# Mutations in a minibinder against excinuclease ABC subunit B

The target is excinuclease ABC subunit B from Paracoccaceae, possibly a single domain of it.

Target sequence: MTPRLAALVCLLATPATAWDFSPKPVCTLSNDDGETSVRVTHDPRLDLPYAIQITRQTDTWTQSPVFALRFDGPRSLTISTDRHQLSPDTSTVSVQDRGFGNVLDGIAFGHTATAFLGDQSTTFSTTGAKSAVEQFRNCSTALGV

Starting binder: MKKYELIIQTYDGPQEVTLEKGQYINLNNQKLKAERYEEDGDYATIYAIDEDGNEVEPKFEKEDVKKV

A model of the two together, with the target as the first chain:
């Protein structure tokens, strides 16, 4: 009698979401955990070629004068702006800028990120994002110079 | 803000930073205009403005910051 040990490789599924990279139609870095959807894009044809969009999927944003991103991890970082916009349905806050180096570092090397608009916030995981961020950076330099 | 000469431990190893109000530094491959430096408890915070006018507040454990 030979016992067949089915070696069930129990991969510990991290609760962290998967960050994805897509080169088209523009370089796009994205994450969707069912509550919060994040898109980061680079379109070199625009005057402000970098954008981030943060969508609350089961709630909306209430407009406030300041939008902030806080990255928590080995190095903490908070970035604040007053140049954010809300979508017409107020589910998505967006910011466009000339450069996103700090945002990309926060995503790549942080563990969690929190987006704040006034007294409202949403938190999402940035664990495991480094490879997708590296692809996004390589795509951005290859396409946009 | 008084002038600081710092060595900050980063993901890529130690980085030398000279903080002077209104002067630019390079930190994490970003050009930042330094405005203020504070130490509070076990943490040190640089208050800066990036080239797009965003407020950027990198925060370090004090053990990762060495004054020169």
């Amino acid at each position: 009698m030979t016992p067949r040990l089915a070696a069930l490789v129990c991969l510990l599924a991290t609760p962290a979401t998967a960050w994805d990279f897509s080169p088209k139609p523009v370089c796009t870095l994205s994450n969707d955990d069912g509550e919060t959807s994040v898109r980061v894009t680079h379109d070199p044809r625009l005057d402000l070629p970098y954008a981030i969009q943060i969508t609350r999927q089961t709630d909306t944003w209430t407009q406030s004068p300041v939008f902030a991103l806080r990255f928590d991890g080995p190095r903490s970082l908070t970035i604040s702006t007053d140049r954010h916009q809300l979508s017409p349905d107020t589910s998505t806050v967006s910011v466009q800028d000339r450069g996103f180096g700090n945002v990309l570092d926060g995503i790549a090397f942080g563990h969690t990120a929190t987006a704040f608009l006034g007294d409202q916030s949403t938190t999402f995981s940035t664990t495991g994002a480094k490879s997708a961020v590296e692809q996004f950076r390589n795509c951005s330099t290859a396409l946009g110079v | 803000m008084k002038k600081y000469e710092l060595i900050i431990q980063t993901y890529d190893g130690p980085q030398e930073v000279t903080l002077e109000k209104g002067q630019y530094i390079n930190l994490n491959n970003q050009k930042l205009k330094a405005e203020r430096y504070e130490e509070d408890g076990d943490y040190a915070t640089i208050y800066a403005i990036d080239e797009d006018g965003n407020e950027v507040e990198p925060k370090f454990e004090k053990e990762d910051v060495k004054k020169v």

All structures and outcomes here are a model's predictions, and none is a laboratory measurement.

## D64K

With the binder mutation D64K, predicted binding is weaker, so the starting sequence remains the working design. Loop residue D64 makes no consistent contact with the target, and the lysine mutant cannot be placed with confidence, leaving the cause open.

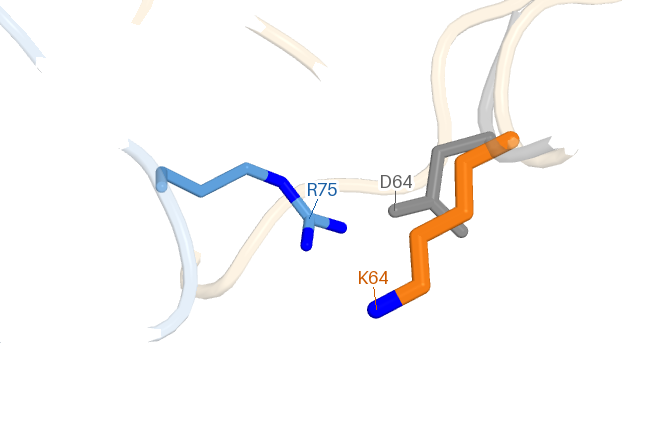
D64K, overlaid on the earlier pose near target R75, with the old side chain gray, the new one orange and target residues blue. Dashes in these pictures mark polar contacts in a single prediction; the text follows the consensus of the predictions, so the two can differ.

## E55D

E55D leaves the ranking essentially unchanged and is not adopted. E55, in the binder's sixth strand, has no lasting contact with the target. Aspartate shortens the side chain while keeping its charge, and yields no reliable pose.

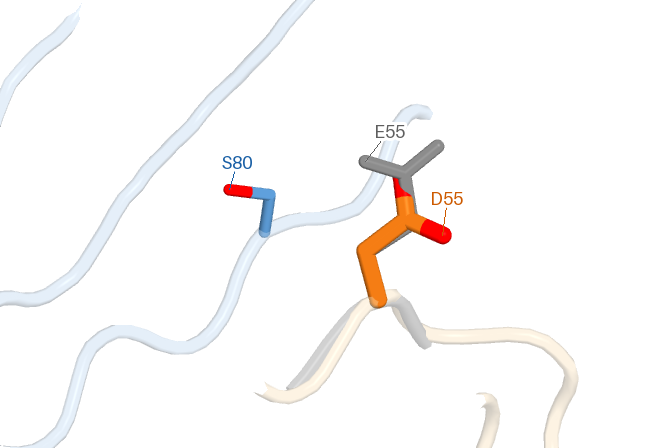
E55D beside target S80.

## E55H

The E55H mutant ranks far better and becomes the working design. The binder shifts, and the backbone of H55 hydrogen-bonds to that of target S80, as paired β-strands do. Binder Y11 gains a hydrogen bond to the backbone of target R75, while binder N28 bonds to target N102 and rests against D105. Removing the negative charge may favor this arrangement, though no contact of the histidine ring explains it.

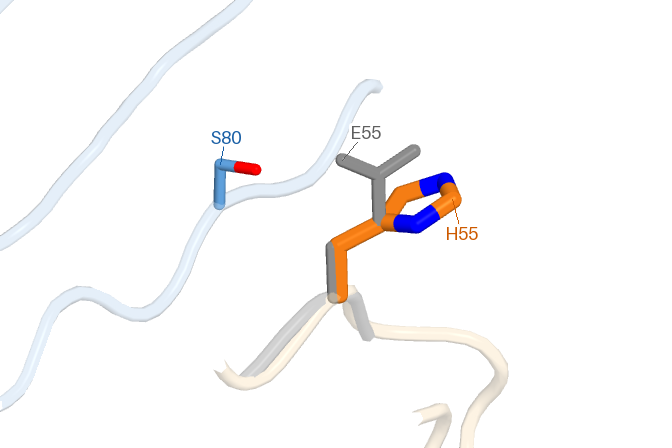
E55H beside target S80.

## N28K

Predicted affinity falls sharply with N28K, which is discarded. The loop asparagine lay against the target helix at N102 and D105. In a shifted pose, lysine instead forms a salt bridge with target D82 and lies along R83. Binder Q9 and Y11 lose their hydrogen bonds to target R75, and binder E51 its bond to R98. The new ion pair apparently cannot repay these losses.

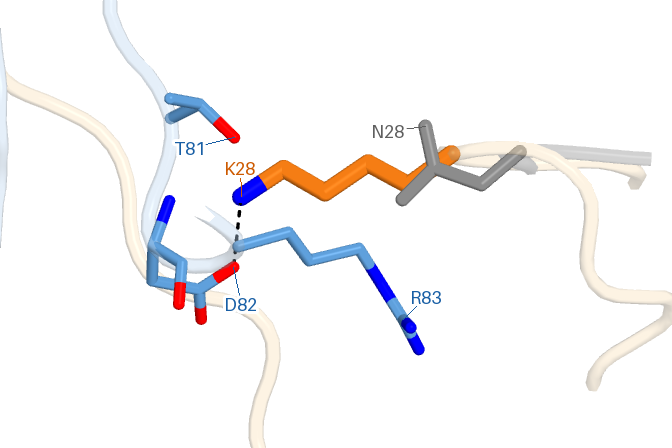
N28K near target T81, D82 and R83, with the old binder overlaid on the new pose.

## E57D and F60E

Together, E57D and F60E are predicted to bind far worse, and both are dropped. In the working design, binder E57 pairs its backbone with target T78, and F60 leans on R75. The mutant has no dependable pose. Aspartate's poor fit to strands or the missing aromatic ring could each be responsible.

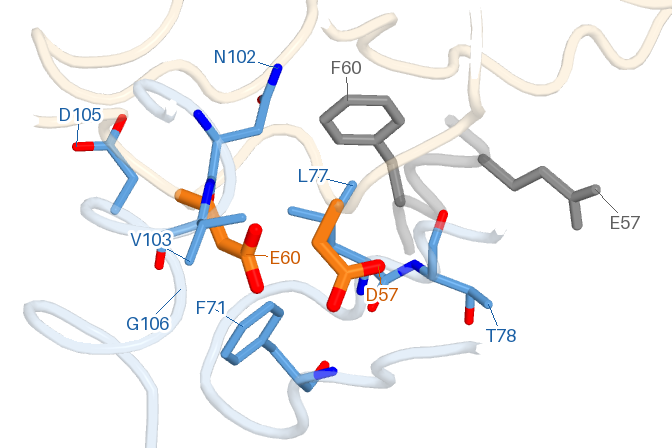
E57D and F60E, overlaid on the earlier pose near target L77, T78, N102 and D105.

## Q30E

Q30E makes little difference to the ranking, so glutamine stays. From the binder's fourth strand, Q30 sits against target G101 and N102 and hydrogen-bonds to both. Glutamate keeps the packing and bonds to the backbone of F100 and G101. The exposed amides at the start of a helix plausibly suit either side chain.

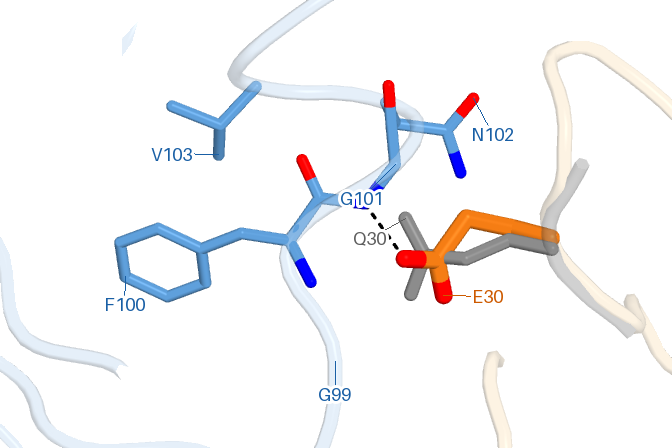
Q30E beside target F100, G101 and N102.

## E51D

The E51D mutant ranks about level with the working design and is set aside. This binder loop residue hydrogen-bonds to target R98 through its own backbone, a contact that survives the shortening of the side chain.

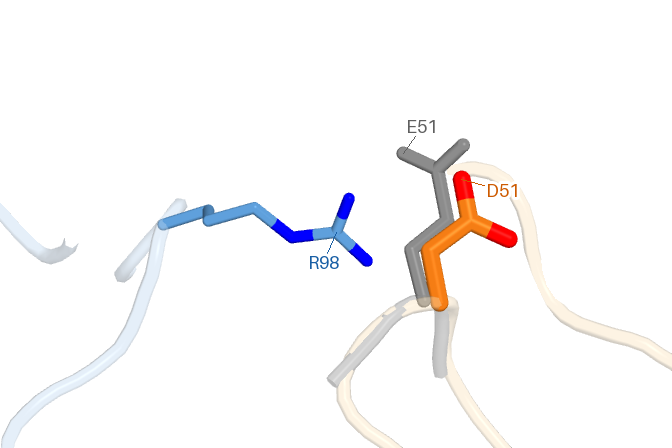
E51D beside target R98.

## N54D

Predicted binding barely changes with N54D, and asparagine is retained. Binder N54, in the sixth strand, touches target I79 and hydrogen-bonds to T81, R83 and D97. Aspartate keeps the T81 bond and forms a salt bridge with R83, but brings its charge close to D97. Binder D52 also loses its bond to the target's G99 backbone. Gains and costs seem to cancel.

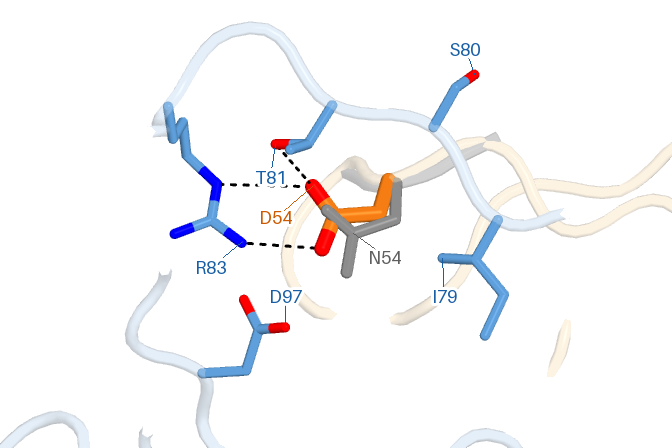
N54D among target I79, T81, R83 and D97.

## Y11K and E51Y

Combining Y11K with E51Y makes the modelled interaction much weaker, and neither is kept. Binder Y11 nestled against target P74, R75 and F109, whereas lysine finds no stable partner. Y51 only grazes target R98, without the former backbone bond. The pose moves, breaking the contacts of binder Q9 with R75 and of N28 with the helix. Losing the ring at position 11 is a plausible cause, but the mutations are not separated.

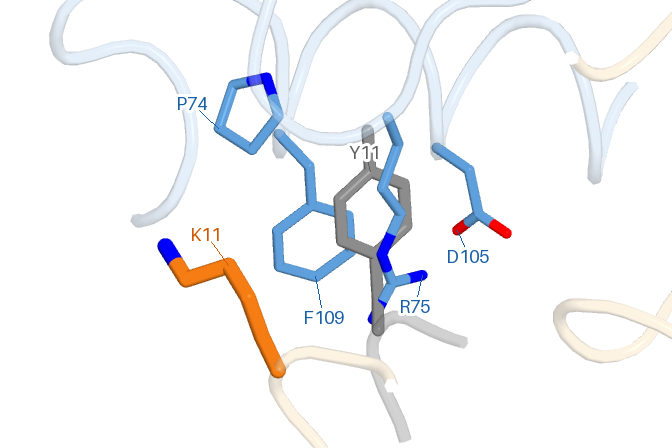
Y11K near target P74, R75, D105 and F109.

## H55Y and E57Y

The H55Y and E57Y double mutant ranks far worse and is rejected. The original binder residues pair their backbones with target S80 and T78. Tyrosine normally suits a strand, yet no trustworthy pose emerges, and the contacts do not reveal which mutation is at fault.

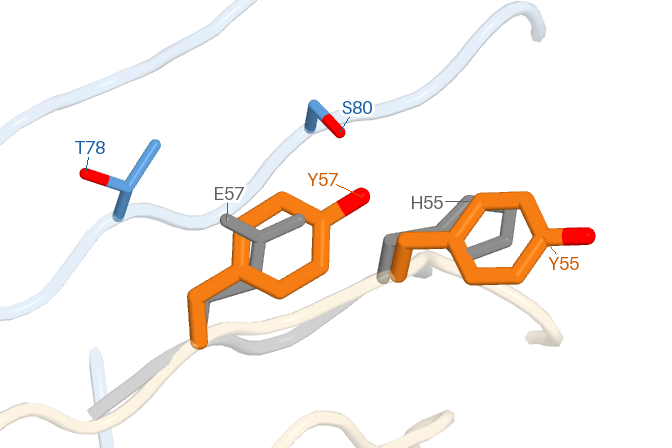
E57Y and H55Y, overlaid on the earlier pose beside target T78 and S80.

## V56L and K59T

With V56L and K59T, predicted affinity falls, so the working design stands. Binder V56 touches target I79, and leucine extends to L77 and N102 as well. T59 preserves the backbone pairing with target S76. Binder Y11 gains contact with D105 and D64 a salt bridge with R75, while D52 loses its bond to G99. The contacts do not clearly explain the decline.

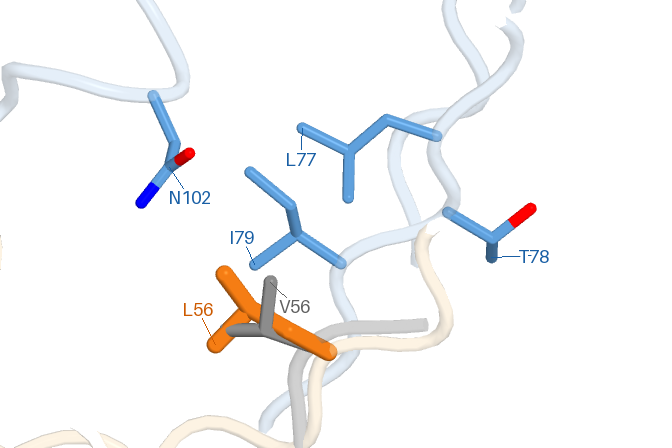
V56L beside target L77, T78, I79 and N102.

## N28R and E51Q

Predicted binding is far weaker for N28R with E51Q, and the pair goes no further. Without a credible pose, the contacts of binder N28 with target N102 and D105, and of E51 with R98, cannot be followed. Given the lysine result, a long, positive side chain at position 28 is suspect, although E51Q may contribute.

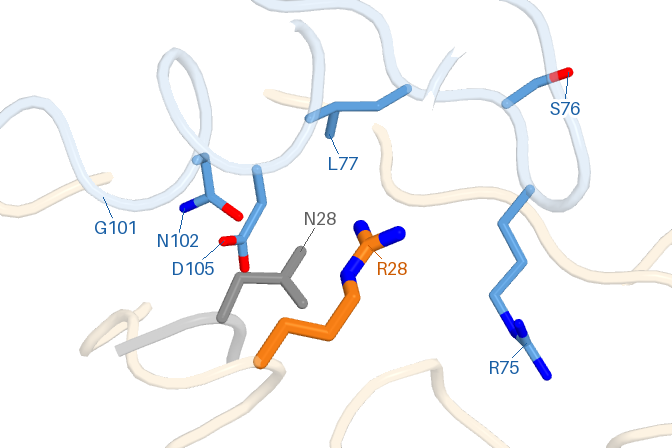
N28R, overlaid on the earlier pose near target R75, N102 and D105.

## D52W and E61P

The modelled interaction gets much stronger with D52W and E61P, and both enter the working design. Binder D52 had a salt bridge with target R98 and hydrogen bonds to the R98 and G99 backbone, but sat near the like-charged D97. Tryptophan keeps the main-chain bond to R83 and lies across R98 and G99, plausibly trading repulsion for broad surface contact.

Binder E61 had no regular partner, and proline just brushes target P74 and R75. Binder D64 gains a salt bridge with R75, while N28 leaves the helix and Y11 loses its bond to R75. Neither mutation can be credited alone.

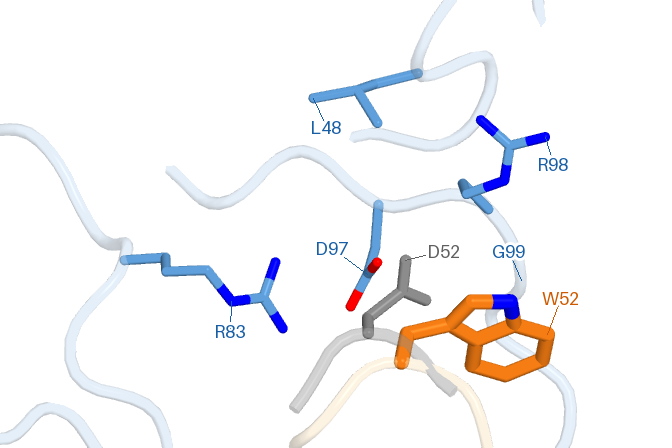
D52W near target R83, D97, R98 and G99.

## H55E

Restoring glutamate through H55E lowers predicted affinity steeply, so histidine stays. The backbone bond to target S80 persists, and the contacts therefore do not account for the drop. Alongside the earlier mutants, this suggests that an acidic side chain is unfavorable here.

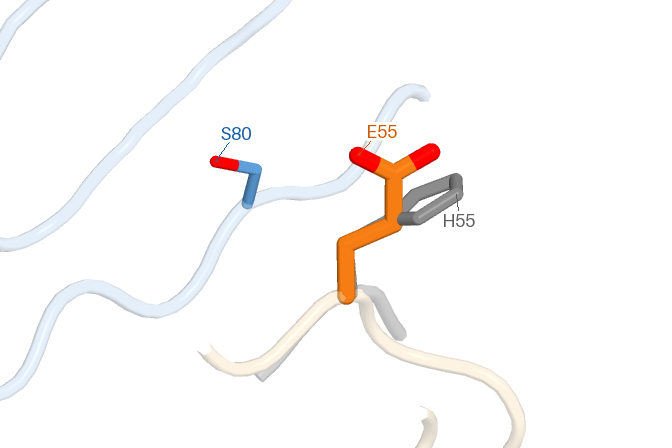
H55E beside target S80.

## Y11D

The Y11D mutant is predicted to bind worse and is not carried forward. Binder Y11 rests on target F109. Aspartate gives that up to lie against P74 and R75, forming a salt bridge with the arginine. Binder N28, Q30 and V56 gain contacts, but Q9 and F60 lose theirs with target R75, and P58 with L77. An aromatic ring appears more useful here than a complementary charge.

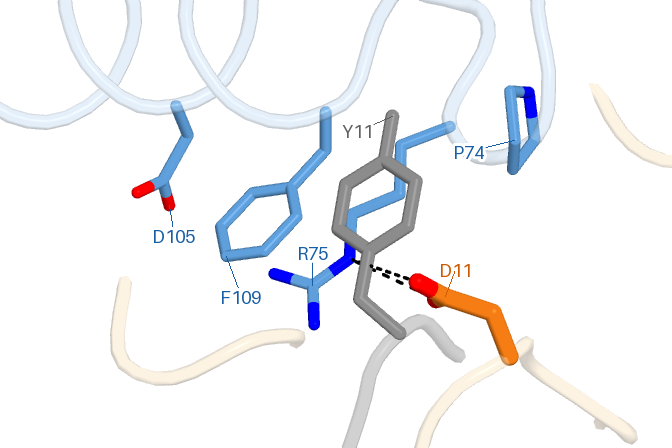
Y11D near target P74, R75, D105 and F109.

## V56T

V56T ranks far worse, and valine remains. Binder V56 only skims target L77, T78, I79 and N102, while threonine settles against I79, so lost contact is no explanation. The side chains are similar in shape, and the cost may come from placing a hydroxyl beside a nonpolar patch.

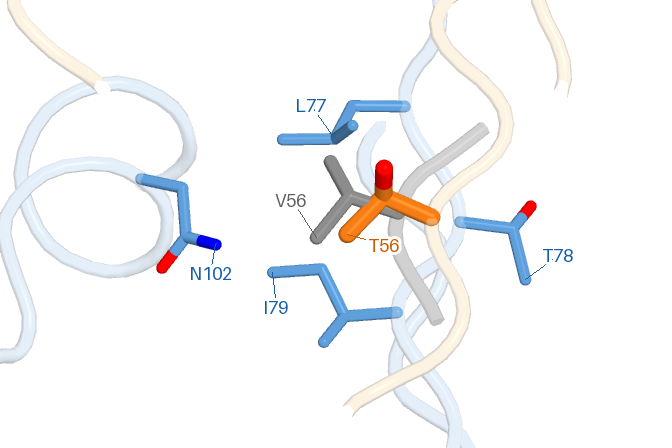
V56T beside target L77, T78, I79 and N102.

## D12Y

Predicted affinity rises with D12Y, which joins the working design. Loop residue D12 had no persistent contact. Tyrosine hydrogen-bonds to target D105 and lies against both D105 and F109, its hydroxyl suiting the acid and its ring the phenylalanine. Next door, binder T10 and Y11 gain hydrogen bonds to target R75, and Y11 also presses against it, suggesting a better seated loop.

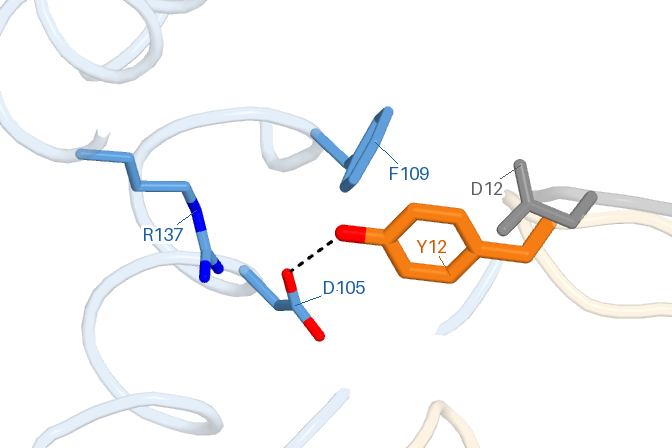
D12Y near target D105, F109 and R137.

## Q30E and W52N

Q30E paired with W52N ranks worse, and neither is adopted. Binder E30 touches target G101 and N102 as glutamine did. N52 retains the contacts with target R83 and D97, but replaces tryptophan's cover of R98 and G99 with hydrogen bonds. Binder N54 gains contact with I79, while T10 loses its bond to R75 and Y11 leaves P74. Since Q30E was neutral in an earlier background, the missing indole is the likelier cause.

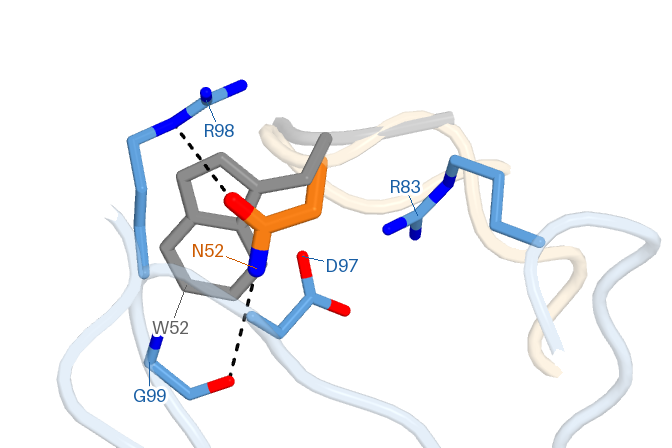
W52N near target R83, D97, R98 and G99.

## Y12V and E57T

The modelled interaction weakens with Y12V and E57T, leaving the working design as it was. Valine does not maintain tyrosine's contacts with target D105 and F109, and binder T10 loses its bond to R75. T57 still pairs with the target's T78 backbone, which points to position 12 without isolating it.

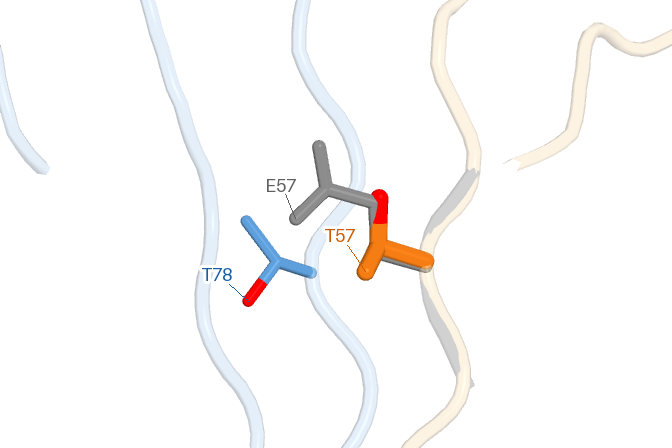
E57T beside target T78.

## What the predictions favor

The best design carries D12Y, D52W, E55H and E61P. It ranks far better than the start, and its interface is predicted with confidence.

Final binder: MKKYELIIQTYYGPQEVTLEKGQYINLNNQKLKAERYEEDGDYATIYAIDEWGNHVEPKFPKEDVKKV

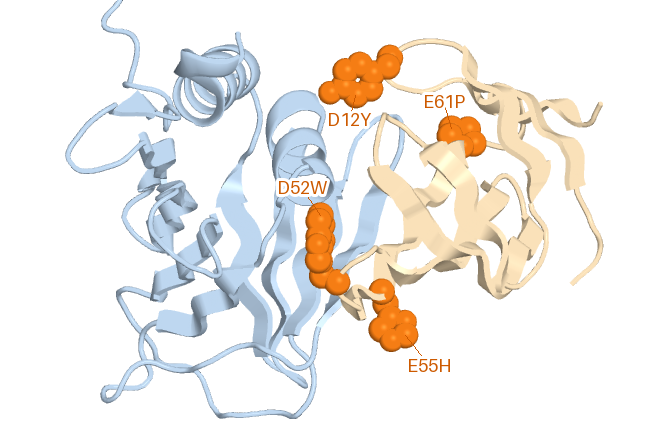
The final complex, with the target pale blue, the binder pale orange and side chains that differ from the start as orange spheres.

The predictions favor a binder strand running along the target's, with H55, E57 and K59 pairing through their backbones with target S80, T78 and S76, and P58 resting on L77. Side chains still matter along this strand: histidine is preferred to glutamate at 55, and valine to threonine at 56.

Aromatic residues are favored at both ends. At one, binder Y11 and Y12 cover target P74, R75, D105 and F109, while Q9, T10, F60 and D64 gather around R75. At the other, W52, introduced together with P61, covers target D97, R98 and G99. Polar residues complete the interface, with binder N54 bonding to target T81, R83 and D97, and Q30 meeting G101 and N102. Each tolerates its acidic counterpart without gain.

The changes to avoid are an acid at binder position 55, a polar residue at 56, a long basic side chain at 28, and loss of the rings at 11, 12, 52 or 60, though several of these rest on double mutants. On this target, a new salt bridge alone is no promise of stronger predicted binding.